# Nanobody variants against a UBC core domain-containing protein

Our target is a UBC core domain-containing protein from Eubacteriales: MARKFLKPRALTLTQQEMNLKKTYGELIKSCLISKGELKCIMHLQPSLESQIYTIKITYKYTDKFPKVWLLFPNLEKVKGKYPHHKYEFDSMGHPRLCVYFPGYREWNPTMDIALSFVPWIITWLNTYEYWIITGKWSYDESPRAISRKDL

Our starting nanobody, numbered sequentially along its chain, is: AVQLQASGGGFVQPGGSLRLSCAASGFIFDIFAMGWFRQAPGKEREFVSAILLITGKTYYADSVKGRFTISRDNSKNTVYLQMNSLRAEDTATYYCAAQNGADPTTPGSYDYWGQGTQVTVSS

Co-folded model of the target and the binder:
Amino acid sequence: MARKFLKPRALTLTQQEMNLKKTYGELIKSCLISKGELKCIMHLQPSLESQIYTIKITYKYTDKFPKVWLLFPNLEKVKGKYPHHKYEFDSMGHPRLCVYFPGYREWNPTMDIALSFVPWIITWLNTYEYWIITGKWSYDESPRAISRKDL
Amino acid sequence: AVQLQASGGGFVQPGGSLRLSCAASGFIFDIFAMGWFRQAPGKEREFVSAILLITGKTYYADSVKGRFTISRDNSKNTVYLQMNSLRAEDTATYYCAAQNGADPTTPGSYDYWGQGTQVTVSS
Repeated sequence: MARKFLKPRALTLTQQEMNLKKTYGELIKSCLISKGELKCIMHLQPSLESQIYTIKITYKYTDKFPKVWLLFPNLEKVKGKYPHHKYEFDSMGHPRLCVYFPGYREWNPTMDIALSFVPWIITWLNTYEYWIITGKWSYDESPRAISRKDL
Repeated sequence: AVQLQASGGGFVQPGGSLRLSCAASGFIFDIFAMGWFRQAPGKEREFVSAILLITGKTYYADSVKGRFTISRDNSKNTVYLQMNSLRAEDTATYYCAAQNGADPTTPGSYDYWGQGTQVTVSS
């Protein structure tokens, strides 16, 4: 089907807020728009055996893509190093997570944060837990990197 | 990569019931939603039902609402489609699909596809 011939419109901040609340319900602890910025705090348990994470999503109407910060727990180190797949820490010590994978998972404003970006956060958290145990980031391993293209 | 195994198709008379199953294996962290699509010969693949694995939120095509029920068992990484009050127009190959981060109701948003299982409703 020729979906690519129609240019979907960007979702508004209000639509993104509504969709997050509709999709996640009680997992949303705070989800507000203030001064042109959506801020959403969620509790996520990525797998049945996972701990509960508190994350914050931020998105301004001028941004190309949302950002996600890990508020709790503190990020673990393996062999004295944080995972490679994060960006900077904020002034409170919260790391910004890199949930994108170039050429594979890219976000644009026509996408629903609740149905795209949040799932990628969940994948990141599962991958992080695997890395704590094994020292290996599952997307960086040869079989998984090959499988990304085979998907 | 994620592998999907669909089963449960068959022949049934109108008004009958079938239950389809789809088990996911492999790198299951790369899936957020699973769904069912169907395709009759000469027709485009169409959405039937989907479920979000974390929350259990469900989606149904209008043509199946009230007759079909999708459910999940996350401990087995499996989704089910209970099909009741089957009609001749439900005859199709049913495909299980999985995706991470898109609209759960469109076939183009799904990255992983099972083989499909035939459902035939005939008097």

Every structure and every statement about binding here comes from prediction, with nothing measured.

## Ile54→Leu/Gly108→Phe

We begin with Ile54→Leu/Gly108→Phe, which likely disfavors complex formation compared with the starting design, our first incumbent. In CDR2, Ile54 rests against target Ile122, while Gly108 in CDR3 has no lasting partner. The mutant cannot be placed reliably on the target. Leucine's different branching may spoil the fit, or phenylalanine may disturb CDR3, but we cannot separate the two.

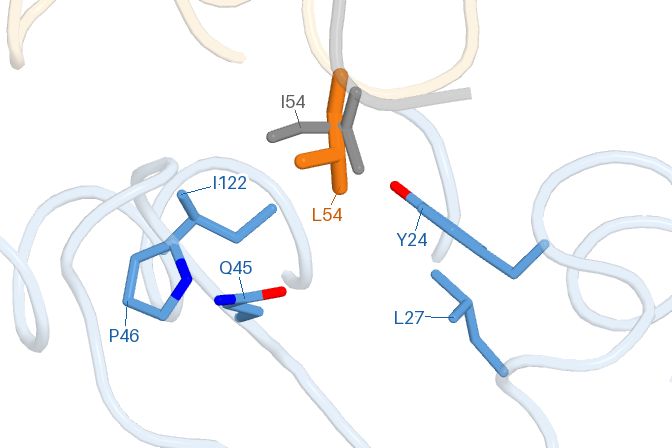
Ile54→Leu is shown near target Tyr24, Leu27 and Ile122, with the old side chain gray, the new one orange and target residues blue. Only one of the repeated predictions is pictured each time, with dashes for its possible hydrogen bonds; the text goes by what most predictions agree on, which may be fewer bonds.

## Phe27→Leu/Gly101→Tyr

In silico, the affinity of Phe27→Leu/Gly101→Tyr declines sharply relative to the incumbent. Phe27 in CDR1 lies against target Ser138, and Gly101 in CDR3 skims a patch including target Leu115, Pro119 and Trp120. No dependable binding geometry emerges for the mutant. A glycine so near the surface may leave no room for a ring, although the replacement at 27 could contribute.

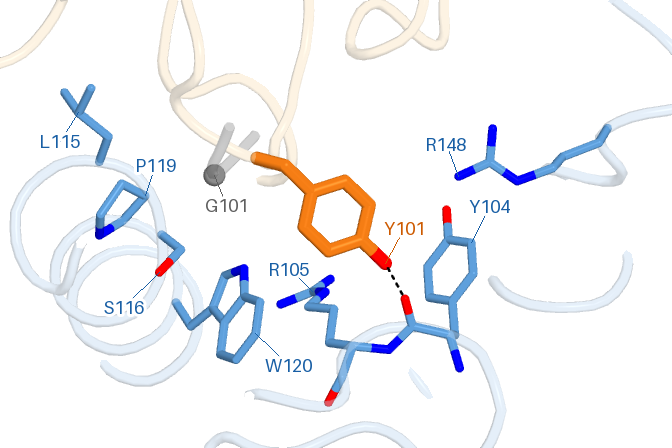
Gly101→Tyr is shown with target Leu115, Ser116, Pro119 and Trp120.

## Phe29→Gln/Asp30→Ser

For Phe29→Gln/Asp30→Ser, both in CDR1, predicted affinity rises. Gln29 lies against target Asn126 as phenylalanine does, but the backbone hydrogen bond moves from target Thr123 to Asn126. Ser30 gives up aspartate's hydrogen bond to target Tyr104 and only grazes Thr123.

The nanobody shifts, so that its Phe32 gains contact with target Leu115 while its Phe27 eases away from target Ser138. Better hydrophobic seating may outweigh the lost hydrogen bond. We carry both replacements forward.

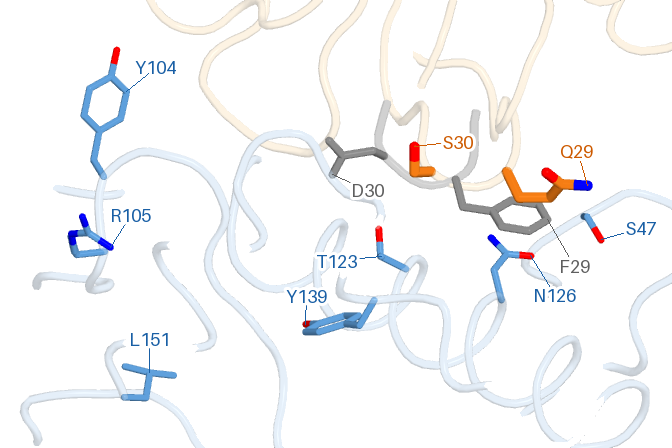
Phe29→Gln/Asp30→Ser is shown with target Tyr104, Thr123 and Asn126.

## Phe27→Gln/Phe32→Trp

Phe27→Gln/Phe32→Trp likely disfavors complex formation. By now Phe27 only brushes target Ser138, whereas Phe32, also in CDR1, nestles among target Tyr24, Leu115, Pro119 and Ile122. We might suspect that tryptophan is too bulky for that hydrophobic site, but the mutant's placement is too uncertain to show it.

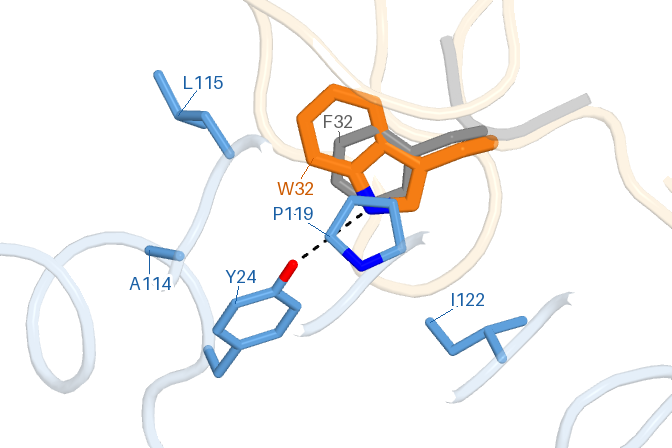
Phe32→Trp is shown among target Tyr24, Leu115, Pro119 and Ile122.

## Phe32→Val/Asp111→Arg

The computed affinity of Phe32→Val/Asp111→Arg drops far below the incumbent's, and we get no trustworthy complex. Valine is hydrophobic, but probably too short to span Phe32's site between target Tyr24 and Leu115. The other replacement reverses a charge in CDR3, where Asp111 lightly touches target Pro143, so it may share responsibility.

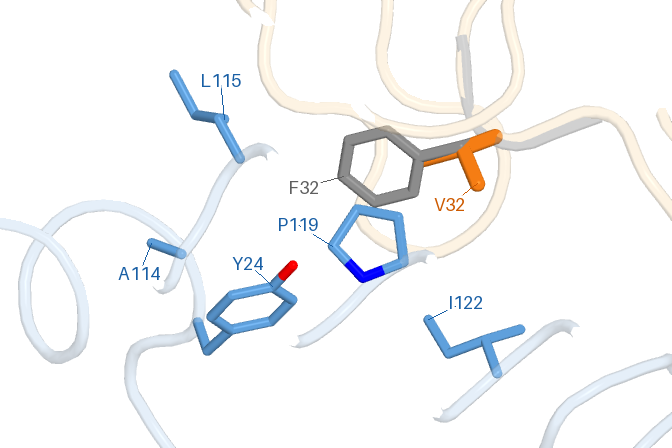
Phe32→Val, laid onto the earlier design's pose, is shown with target Tyr24, Leu115, Pro119 and Ile122.

## Gln29→Phe

For Gln29→Phe, predicted affinity stays about level. The restored ring lies against target Asn126 and Tyr130, and binder Phe27 returns to target Ser138, but the backbone hydrogen bond to Asn126 goes.

Notice that this mutant differs from the starting design only by Asp30→Ser. Since it matches the incumbent, we can infer that serine supplies most of the earlier gain. We keep Gln29.

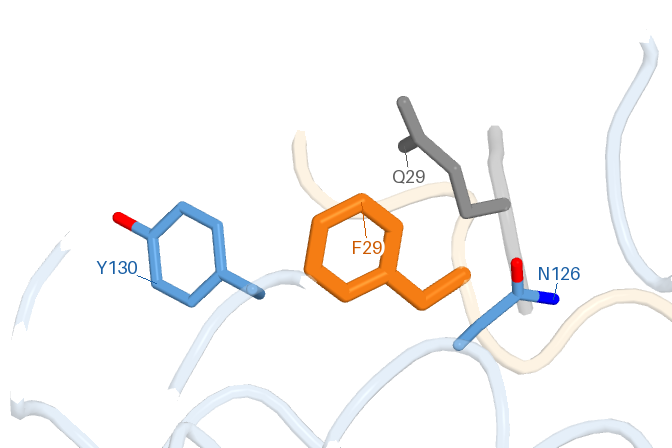
Gln29→Phe is shown beside target Asn126 and Tyr130.

## Asp103→Glu

Asp103→Glu likely leaves complex formation unaffected. In CDR3, Asp103 has no consistent contact with the target. Glutamate carries the same charge a little farther out and, as the nanobody shifts, just reaches target Leu115. A carboxylate presumably gains little from brushing a leucine, and Asp103 stays.

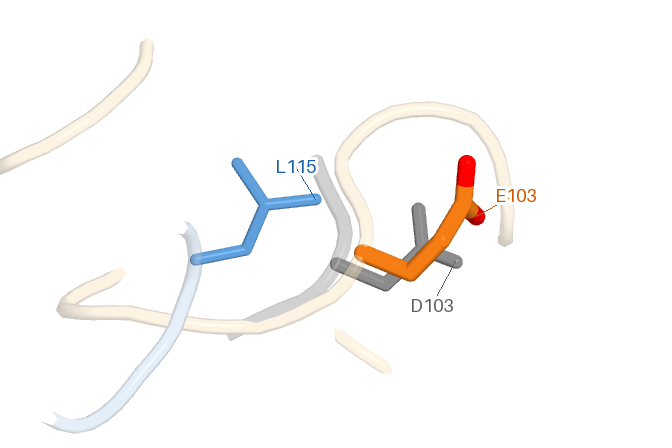
Asp103→Glu is shown near target Leu115.

## Gly101→Glu

In silico, the affinity of Gly101→Glu declines steeply, and here a single replacement is responsible. Gly101 sits just off target Leu115, Ser116, Pro119 and Trp120, while the glutamate mutant finds no well-defined position on the target. The probable trouble is that it pushes both bulk and charge into a tight, largely nonpolar space.

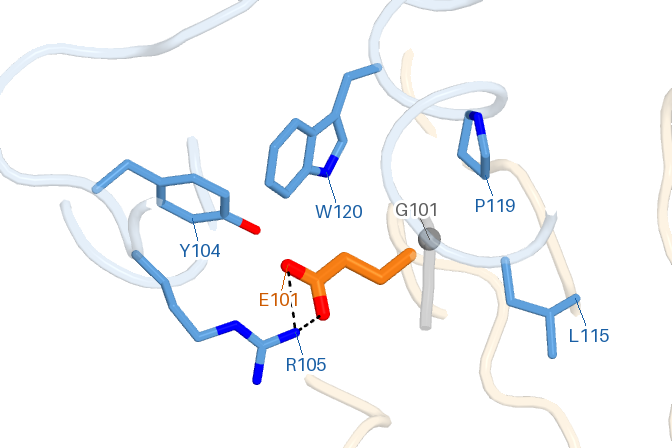
Gly101→Glu is shown with target Leu115, Pro119 and Trp120.

## Tyr112→Leu

For Tyr112→Leu, modelled affinity holds roughly steady. Tyr112, at the end of CDR3, leans on target Pro143, and leucine keeps no stable contact. Aromatic rings often pair well with proline, yet this pairing appears dispensable. The incumbent is unchanged.

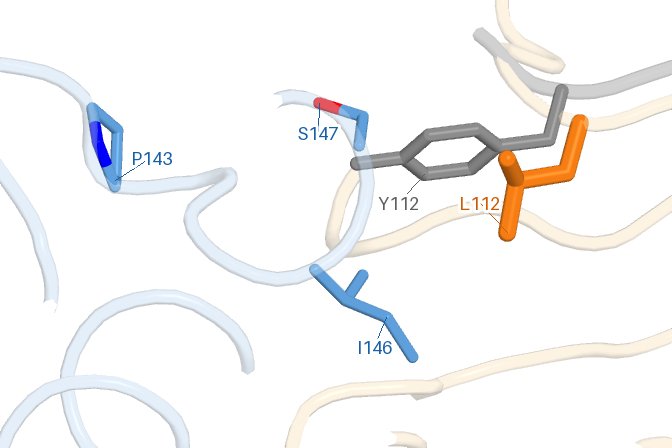
Tyr112→Leu is shown with target Pro143, Ile146 and Ser147.

## Phe32→Leu/Thr55→Ser

Phe32→Leu/Thr55→Ser is predicted to strongly disfavor complex formation. Both original residues touch target Tyr24, Phe32 from CDR1 and Thr55 from CDR2. Leucine lacks the flat ring and serine lacks threonine's methyl group, so together they may strip packing from the same patch. That remains an inference, because the mutant gives no reliable arrangement to inspect.

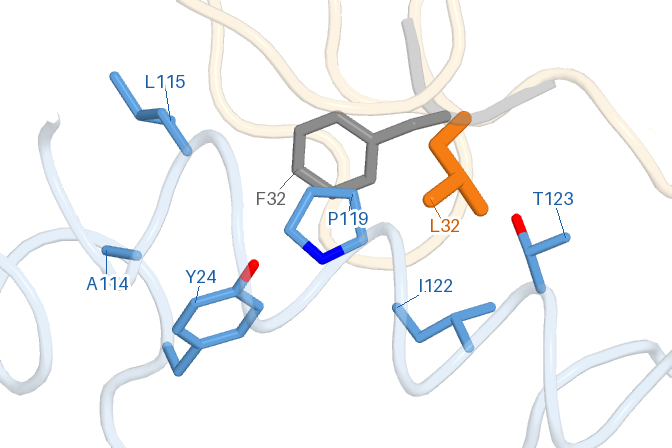
Phe32→Leu, laid onto the earlier design's pose, is shown with target Tyr24, Leu115, Pro119 and Ile122.

## Phe32→Trp/Tyr112→Val

The computed affinity of Phe32→Trp/Tyr112→Val declines relative to the incumbent. Trp32 still lies against target Leu115 and Pro119, but it exchanges packing against Tyr24 for a hydrogen bond and loses Ile122. Val112 preserves tyrosine's contact with target Pro143. Because position 112 tolerates leucine, tryptophan is the likelier cause, though it is not tested alone. A new hydrogen bond need not repay lost packing.

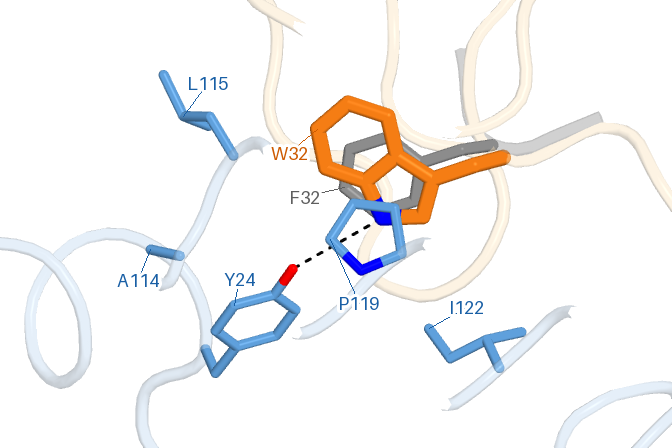
Phe32→Trp is shown with target Tyr24, Ala114, Leu115, Pro119 and Ile122.

## Asp111→Gly/Tyr112→Gly

For Asp111→Gly/Tyr112→Gly, predicted affinity rises. Both positions leave target Pro143, the nanobody shifts, and the glycines make only glancing contact with target Ile146. These contacts do not explain the gain. Perhaps a less bulky, more flexible base lets CDR3 settle more comfortably. This mutant becomes the incumbent.

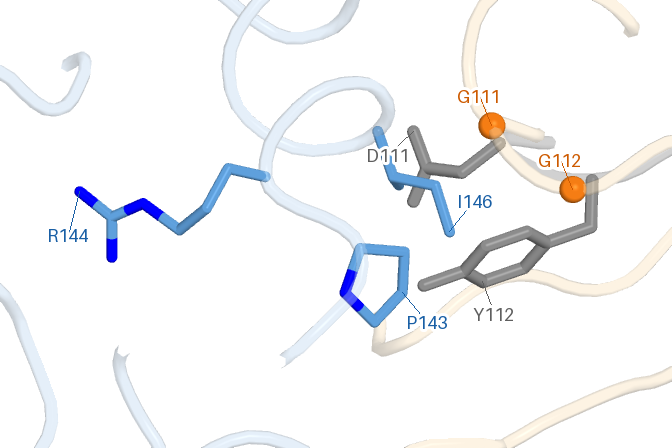
Asp111→Gly/Tyr112→Gly is shown with target Pro143, Arg144 and Ile146.

## Gly101→Ile/Gly112→Phe

Gly101→Ile/Gly112→Phe likely disfavors complex formation by a wide margin, leaving no credible bound structure. In the incumbent, Gly101 skims target Leu115, Pro119 and Trp120, and Gly112 grazes target Ile146. Isoleucine suits a nonpolar patch chemically, so together with tyrosine and glutamate it suggests that size is the problem at 101. Putting a ring back at 112 may add to the cost.

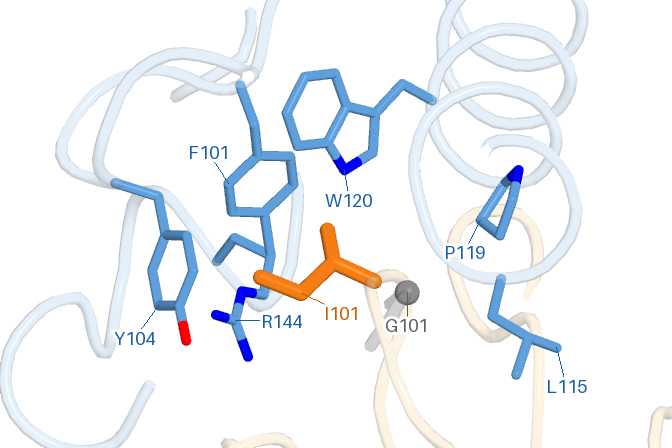
Binder Gly101→Ile is shown with target Tyr104, Leu115, Pro119 and Trp120.

## Tyr59→Arg/Ser109→Gly

In silico, the affinity of Tyr59→Arg/Ser109→Gly falls far short of the incumbent's. Tyr59 in CDR2 only brushes target Leu115, Ser109 in CDR3 has no regular partner, and the mutant's position is unresolved. Such sparse contacts cannot account for so large a loss. These residues may help shape the loops, or arginine's charge may sit poorly near the leucine.

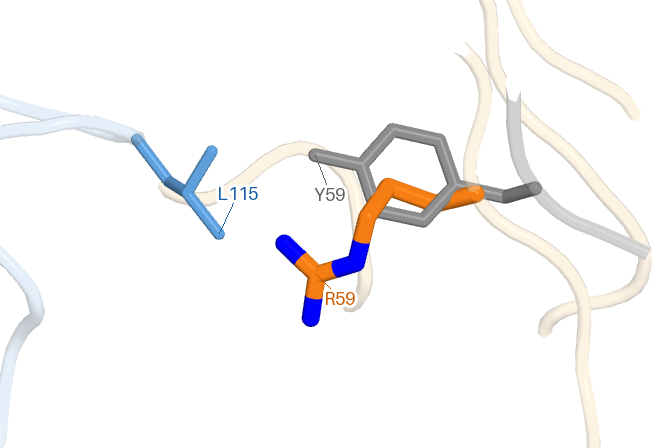
Tyr59→Arg is shown near target Leu115.

## Phe32→Ile

For Phe32→Ile, predicted affinity falls sharply, and now we see position 32 on its own. Phenylalanine bridges target Tyr24, Leu115, Pro119 and Ile122, whereas isoleucine yields no convincing complex. Hydrophobicity alone seems insufficient. Taken with the valine, leucine and tryptophan mutants, this suggests a site matched to the size and flatness of a phenyl ring.

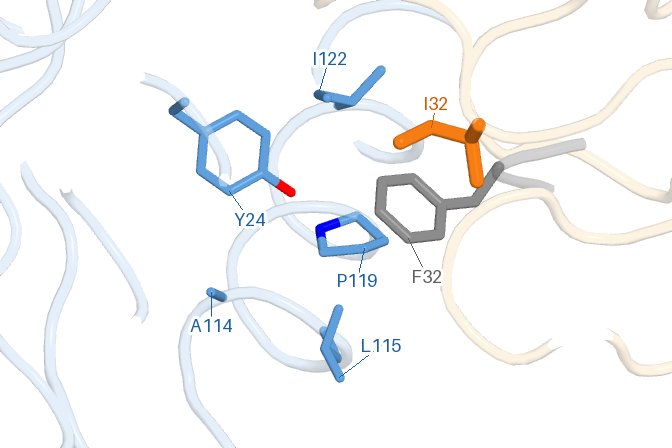
Phe32→Ile is shown among target Tyr24, Leu115, Pro119 and Ile122.

## Ala102→Gly

Ala102→Gly likely favors complex formation. With either residue, this CDR3 position makes a main-chain hydrogen bond to the backbone of target Leu115. The difference appears nearby, where binder Asn100 recovers a hydrogen bond to target Thr123 that the starting design has and the incumbent lacks. Removing the methyl group may let the loop satisfy both bonds. We carry Gly102 forward.

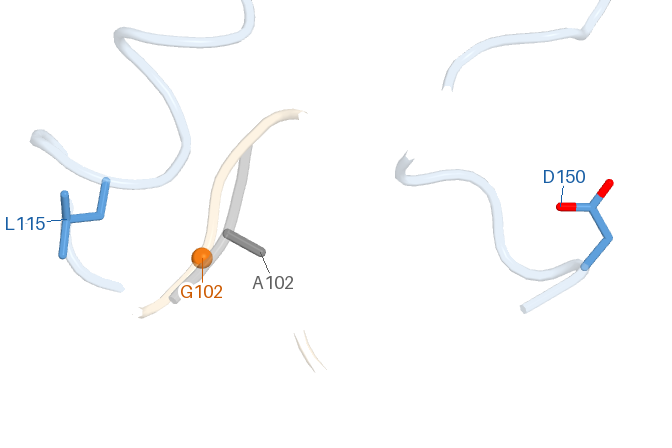
Ala102→Gly is shown with target Leu115 and Asp150.

## Gln29→Ala/Thr55→Tyr

The computed affinity of Gln29→Ala/Thr55→Tyr declines relative to the incumbent. Ala29 retains both the packing and the backbone hydrogen bond with target Asn126. Where Thr55 touches only target Tyr24, tyrosine also reaches Thr23, Gly25 and Leu27 and hydrogen-bonds to the backbone of Glu26.

But the nanobody moves, and its Asn100 loses the bond to target Thr123. Extra contact at CDR2 may come at the expense of the fit at CDR3, though neither replacement is tested alone.

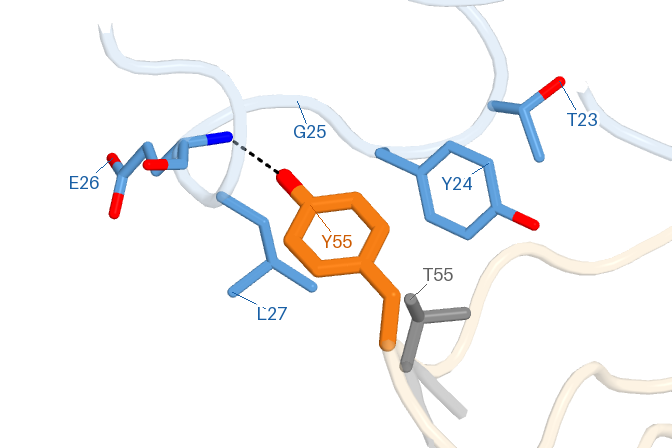
Thr55→Tyr is shown with target Thr23, Tyr24, Gly25, Glu26 and Leu27.

## Gly111→Asp

For Gly111→Asp, predicted affinity stays about level. The nanobody shifts, and glycine's faint contact with target Ile146 disappears with nothing steady in its place. Since aspartate returns at little cost, the earlier gain from the glycine pair probably owes more to Tyr112→Gly. We keep Gly111.

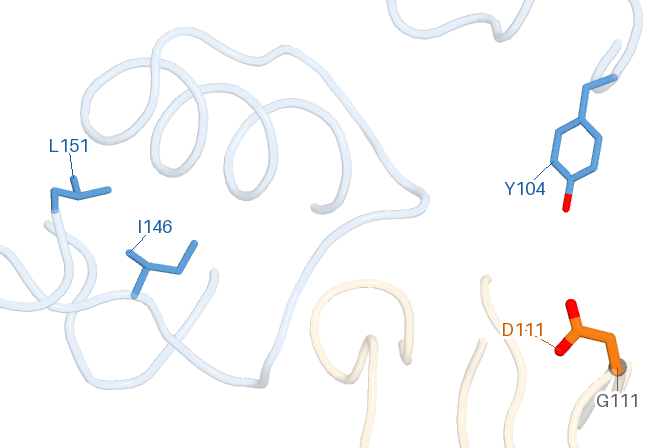
Gly111→Asp is shown with target Tyr104, Ile146 and Leu151.

## Phe29→Gln/Asp30→Ser/Ala102→Gly/Asp111→Gly/Tyr112→Gly

These replacements together give our best design, predicted to bind far better than the starting nanobody, with a confidently modelled interface.

Its sequence is: AVQLQASGGGFVQPGGSLRLSCAASGFIQSIFAMGWFRQAPGKEREFVSAILLITGKTYYADSVKGRFTISRDNSKNTVYLQMNSLRAEDTATYYCAAQNGGDPTTPGSYGGWGQGTQVTVSS

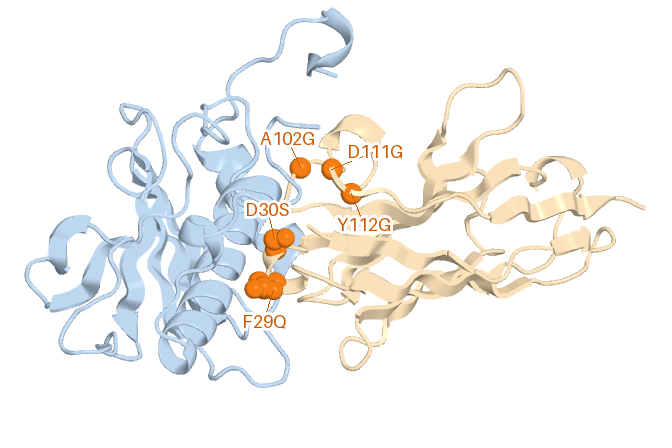
The whole final complex is shown with the target pale blue, the binder pale orange and the side chains that differ from the start as orange spheres.

So what does this target want? The predictions favor a binder that covers the hydrophobic surface formed by target Tyr24, Leu115, Pro119 and Ile122, with phenylalanine at binder position 32. Around that ring, binder Ile54 meets target Ile122, Thr55 meets target Tyr24, and Pro104 meets target Leu115. Binder Lys57 and framework Asn74 add packing against target Thr23 and Leu48, respectively.

The favored hydrogen bonds link binder Asn100 to target Thr123 and, through backbone atoms, binder positions 29 and 102 to target Asn126 and Leu115. Elsewhere the predictions favor small residues: glycine at 101 and 102 and, by inference, serine at 30 and glycine at 112. Positions 29, 103 and 111 each tolerate an alternative.

Above all, the predictions argue against replacing Phe32 or adding bulk at 101. They also suggest caution with a large ring at 55 and with the paired replacements at 54 and 108 or at 59 and 109. On this target, they favor preserving the hydrophobic center and giving the surrounding loops room to settle.